Designing a helical minibinder against RsfS

The most distinctive residue of this site was a tyrosine on one of the target's helices, with several side chains of the starting binder gathered around it. The target was the ribosomal silencing factor RsfS from Spirochaetota, and the binder was a three-helix design of 72 residues. All structures and binding changes here came from a computer model, and none was measured.

Target sequence: MKKEQEIAKEFIKILDDKKVEDISCIMISEALPIADYFIIGTVQSSHQVSAIVKEAEDLARKFNFRIINRHATEQNGWFLLDFNIVIIHLFTPEMREYYQLENLWKKYAVNKESLEPLKH

Starting binder: MSEEERERFRRFLRRRNPLTQEEFAEEFEEMRKSFLKTMENRPRKLTPENKEKVDELFDKLFEEMIEVMEEQ

Structure prediction before any mutation:
């Protein structure tokens, strides 16, 4: 298993453990050279996000890298955690339904457990 | 957009009723700007060439969402 896949699976595990809903994973490297994976999920509150950030930063330290960018956008309800090779997008339910960011790259979506391409 | 994706957007529209197409367009453009700003300001940055591709994807998604709004 490639290191970037191991890292992506570990981030997804954190999101699962913190009860993030509707987790999607996109192999963005197939579309754009900006990162290896987008991981997208639905959260209910900024407190949930804070817990995720703490665990994700601990994970990054284990792999000897750091979060390089984190912020809520000026539109409340979209939280971005940029770990360079993996970018995590967390949305409130309203914002997840509103923009549906994963639709932009749905053909590059992968199974979140295996990281194998989804069909179609 | 799949029918499932369209139905999720319809649920959003019902909760935000009324939302004009102008208000939707402004909010959609703020999201696009925030996304592009972030992707252009990082080590593995979005190049101008690839930005055109992303803009086309956002344009297509916007048009599909407007189509759903017009059906309401």

That tyrosine was target Y98, contacted by binder helices 1 and 2. Helix 2 continued across the target's strands, and the following loop and helix 3 met the target loop from L32 to D36. Each mutant was built on, and compared with, the current lead, initially the starting binder.

Carrying R44W, the complex appeared far less stable in the model. R44, in the binder's loop, had hydrogen-bonded to the backbone of target P33 and A35, packed against I34 and A35, and formed a salt bridge with D36. The mutant could not be placed with confidence, plausibly because tryptophan lacks arginine's charge and array of hydrogen-bond donors.

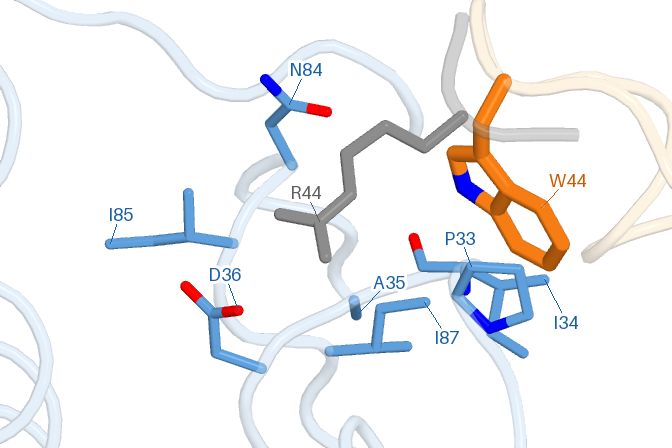
R44W laid onto the earlier pose near target P33 to D36, with the old side chain gray, the new one orange and target residues blue. Each close-up shows one of several predicted models, with close polar atoms joined by dashes; the text follows the consensus of the predictions, so the two can differ.

M39E, L57Y, L61M and M65G together gave a far looser predicted binder, with no reliable pose. M39 on helix 2 had rested against target I34 and I87, while the helix 3 residues had met W105, L104 and Q100, respectively. A charge among isoleucines or a glycine within a helix could each be costly, but their effects were not separable.

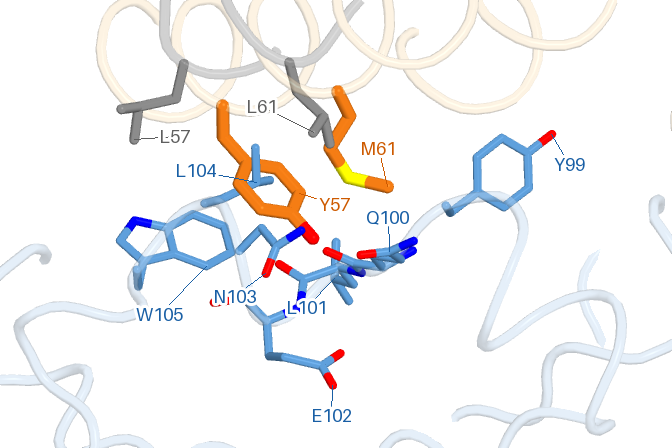
L57Y and L61M laid onto the earlier pose, beside target Y99 to W105.

After E27D and R44N, the binder showed a loss in predicted affinity. D27 on helix 2 preserved the hydrogen bond and packing with target Y98, although nearby backbone hydrogen bonds to that tyrosine disappeared. N44 kept only the contact with target I34, making the shorter, neutral loop residue the likelier cause.

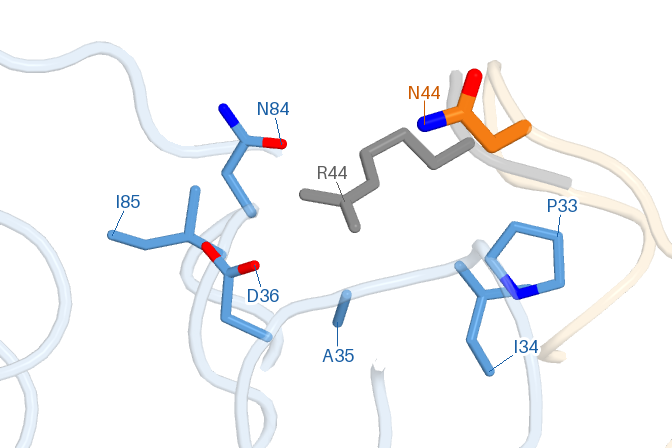
R44N beside target P33, I34, A35 and D36.

The M31F change increased predicted affinity. Methionine at this helix 2 position had packed against target Y99, whereas phenylalanine also reached W78, F91 and L101. A broad, rigid ring probably filled this largely aromatic pocket better. Although some polar contacts shifted elsewhere, this mutant became the current lead.

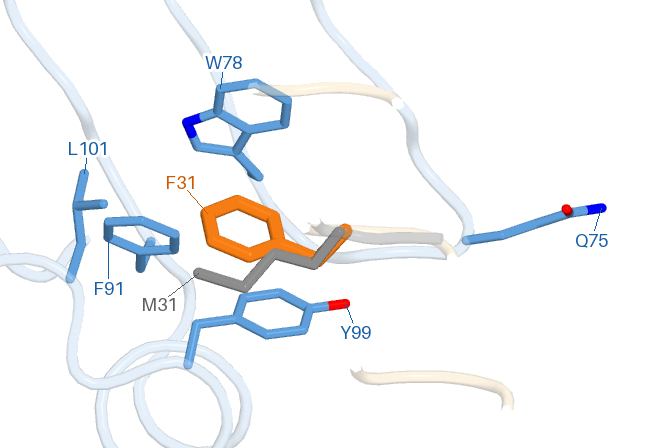
M31F among target W78, F91, Y99 and L101.

With E5A, F9V, M39K and K45R, the modelled complex looked far less stable, and its pose was uncertain. On helix 1, E5 had paired with target K106 and F9 had grazed E97 and Q100, while loop residue K45 had only brushed target I34. Binder M39 had again been swapped for a charge beside target I34 and I87, a suspicious but unproven cause.

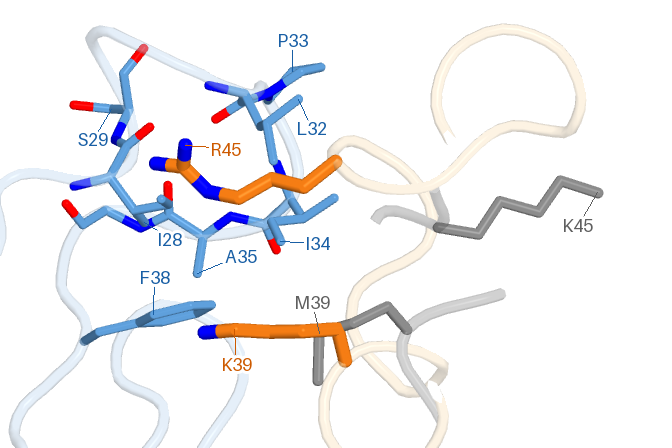
M39K and K45R laid onto the earlier pose, near target L32 to D36 and F38.

F35I produced a far looser binder in the prediction. From helix 2, F35 had touched target F38, W78, H89, L101 and W105, and isoleucine retained only W78 and L101. Being hydrophobic was apparently not enough, since the smaller, branched side chain did not span the pocket.

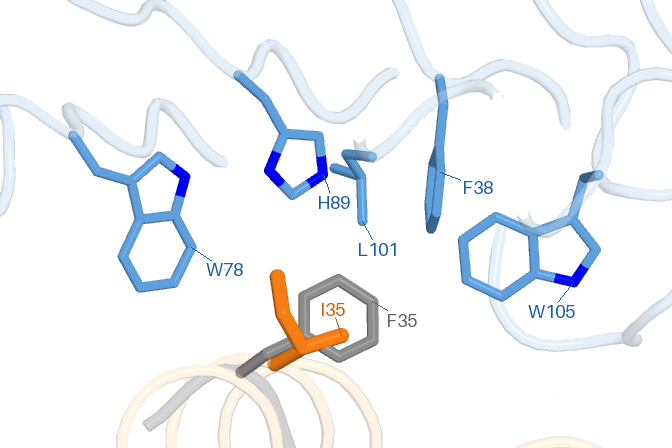
F35I among target F38, W78, H89, L101 and W105.

F12V and Q21E brought a gain in computed affinity, and both were carried forward. V12 on helix 1 contacted target E94, E97 and Y98 just as phenylalanine had, and position 21 on helix 2 had no stable contact either way. Binder F9 now reached target Y98 and S34 reached W78, hinting at a small resettling, but the contacts did not clearly explain the gain.

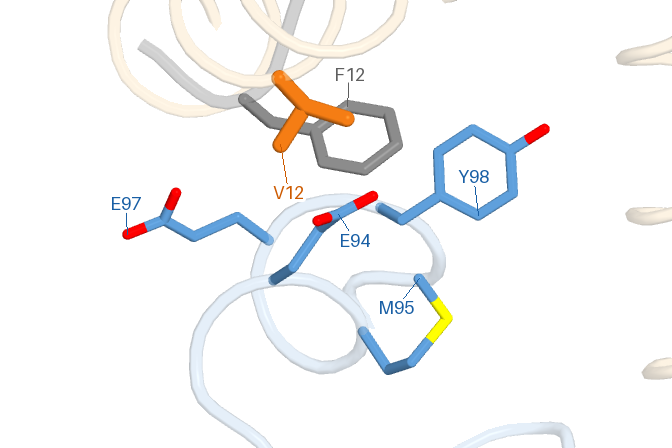
F12V beside target E94, M95, E97 and Y98.

R42N sharply decreased the expected affinity. This loop arginine had formed a salt bridge with target D82 and hydrogen bonds to the backbone of I34 and N84. Asparagine merely grazed N84, and binder R44 also lost its bond to target P33. Both length and charge seemed to matter here.

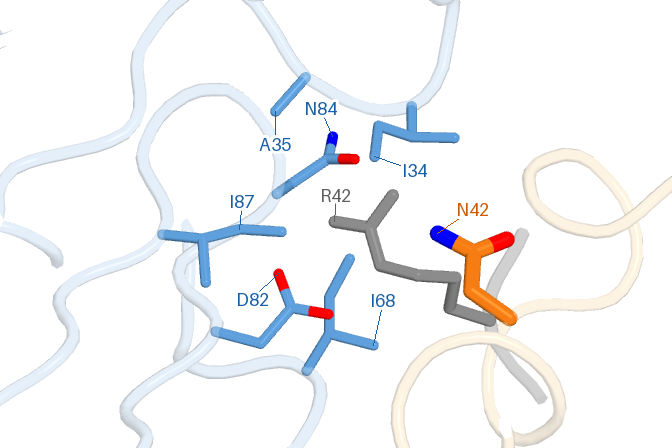
R42N near target I34, D82 and N84.

Carrying L19R and F31M, the complex was predicted to be less stable. L19, in the loop after helix 1, had packed against target Y98, which arginine hardly reached. Returning to M31 gave up target F91, in keeping with the earlier preference for phenylalanine, though either change could have contributed.

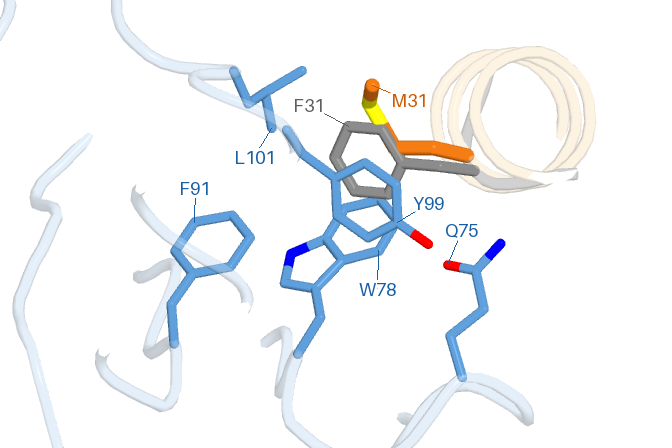
F31M among target W78, F91, Y99 and L101.

With T38Y, the binder was modelled as about as tight as the current lead, and the change was not kept. Tyrosine at this helix 2 position retained threonine's packing on target L80 and added packing and a hydrogen bond with D82. Perhaps that bond brought little because it had to compete with water.

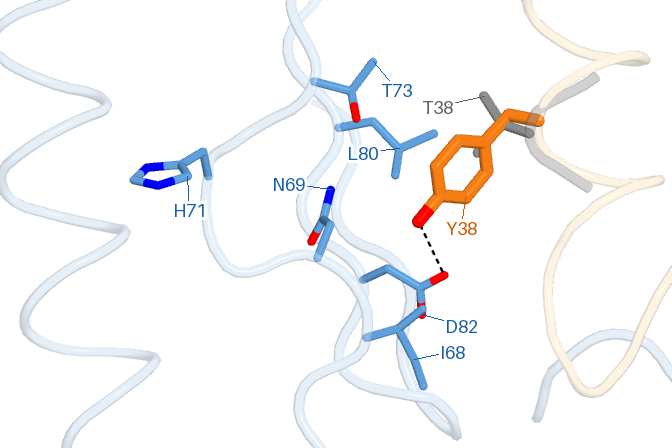
T38Y near target L80 and D82.

After R16K, predicted affinity was roughly level, so arginine stayed. R16 on helix 1 had packed against target E94 and formed a salt bridge with it, while lysine leaned on Y98 instead. That salt bridge therefore looked replaceable.

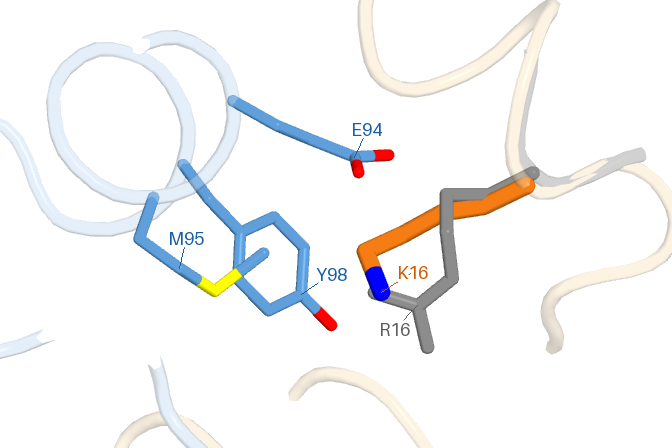
R16K beside target E94, M95 and Y98.

Together, R8M and F9M greatly decreased computed affinity. These helix 1 residues had packed against target E97 and Y98, respectively, and neither methionine held a lasting contact. Binder E5 also lost its hydrogen bonds to target Q100 and N103, suggesting that this end of the helix had come loose.

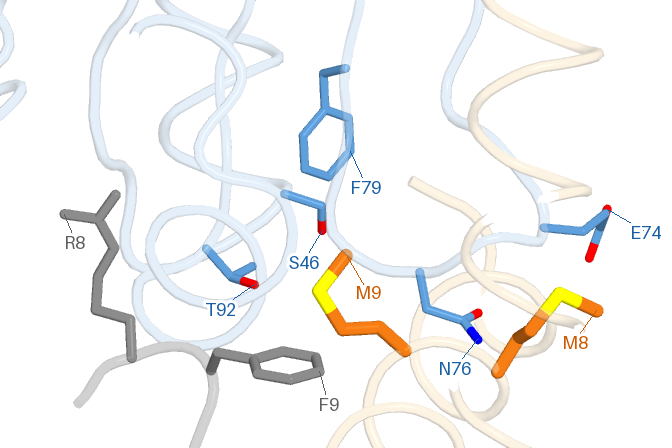
R8M and F9M with the old binder laid onto the new pose, and target S46, E74, N76, F79 and T92 drawn.

With R44F and L61V, the complex appeared far less stable in the model. V61 on helix 3 still contacted target N103 and L104, as leucine had. F44 packed on target I34 but lost the backbone hydrogen bond and the D36 salt bridge, which again pointed to position 44.

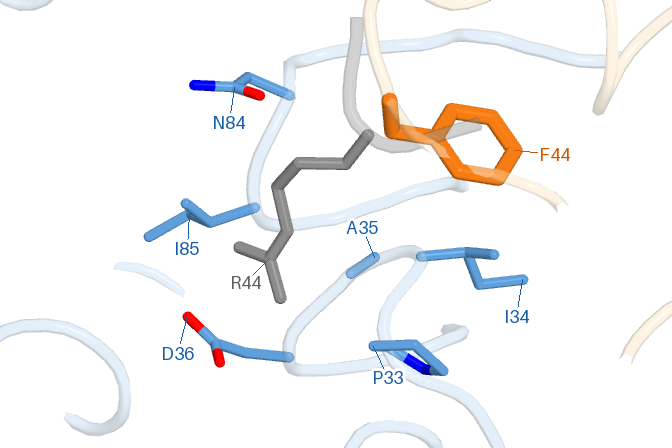
R44F beside target P33, I34, A35 and D36.

E27Q and R42I made a far looser predicted binder. Q27 kept the contacts with target Y98 and added a backbone hydrogen bond with Y99. I42 only leaned on target D82, without arginine's salt bridge or backbone bonds. Given the R42N result, losing the arginine was the more probable cause.

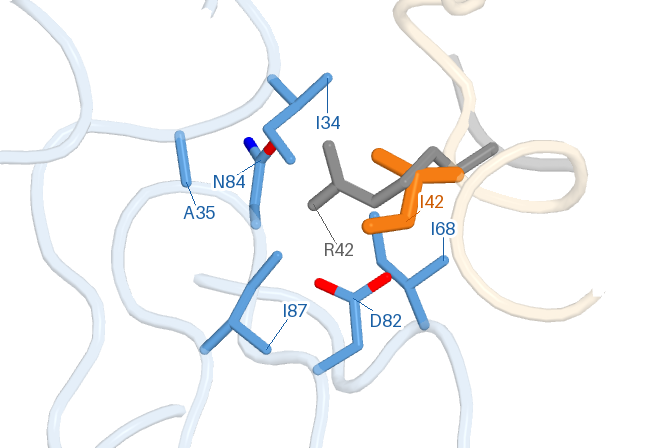
R42I near target I34, D82 and N84.

After E5S, E27D, M65K and E70R, the binder showed a gain in predicted affinity and became the current lead. On helix 3, M65 had scarcely reached the target, whereas K65 hydrogen-bonded to Q100 and the backbone of E97 and Y98, and packed against Y99 and Q100. Lysine suits the exposed carbonyls at a helix end, making it a plausible contributor, though it was never tested alone. S5 kept the bonds to target Q100 and N103 but lost the K106 salt bridge, D27 still held Y98, and position 70 made no persistent contact.

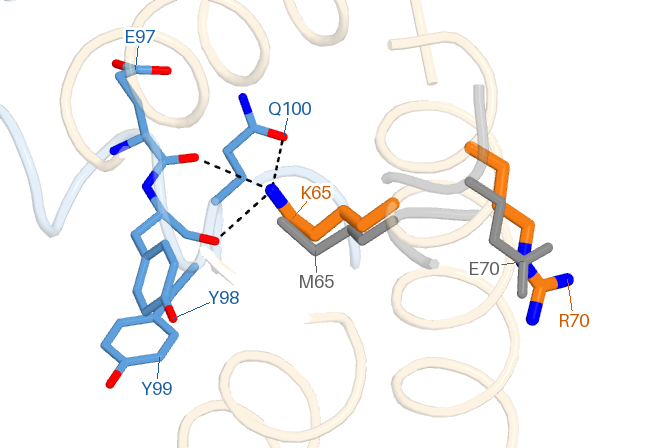
M65K and E70R, with target E97, Y98, Y99 and Q100 drawn.

F31L and R44A decreased modelled affinity by a large margin. L31 kept target W78 and Y99 but lost F91 and L101, and A44 only skimmed P33 and I34 in place of arginine's polar network. Binder F35 also slipped off target W78 and L101. Both changes probably cost something.

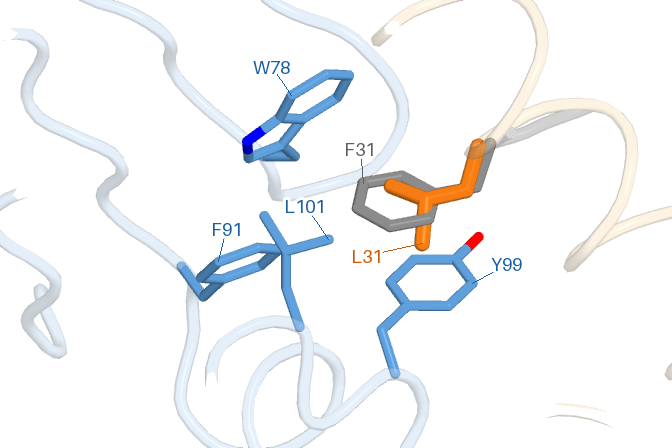
F31L among target W78, F91, Y99 and L101.

Carrying L46K, the complex was computed to be far less stable. This loop leucine had covered target L32 and I34, and lysine found no steady partner. Binder R44 also lost its bonds to the backbone of target P33 and A35, so the leucine may have helped hold the loop in place.

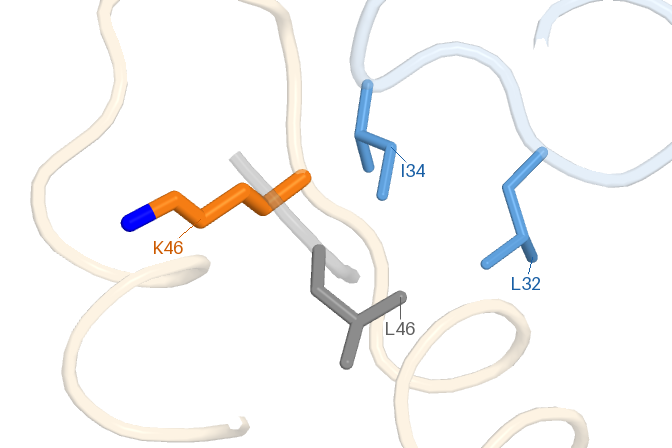
L46K beside target L32 and I34.

The best design overall carried E5S, F12V, Q21E, E27D, M31F, M65K and E70R. It had a confidently modelled interface and was predicted to bind far better than the start.

Final binder: MSEESRERFRRVLRRRNPLTEEEFAEDFEEFRKSFLKTMENRPRKLTPENKEKVDELFDKLFEEKIEVMREQ

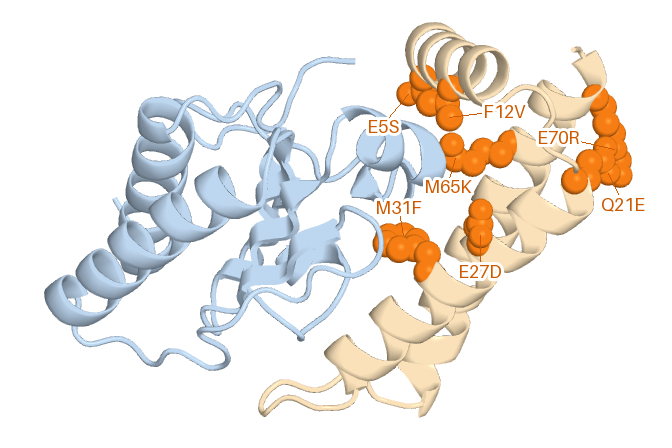
The final complex, with the target pale blue, the binder pale orange and the side chains that differ from the start as orange spheres.

For this target, the predictions favored phenylalanines at binder positions 31 and 35, filling the hydrophobic surface around target W78 and L101. They favored arginines at 42 and 44, pairing with target D82 and D36 while bonding to loop backbone, and leucine at 46 over target L32 and I34. Evidence from combined changes also supported M39 against target I34 and I87, R8, F9 and L19 around target E97 and Y98, and K65 at the end of that helix. Binder positions 12, 16, 27 and 38 tolerated the substitutions to valine, lysine, aspartate and tyrosine, respectively. The predictions argued against smaller side chains at 31 or 35, neutral replacements for either loop arginine, and charges facing the target's L32, I34 and I87 patch.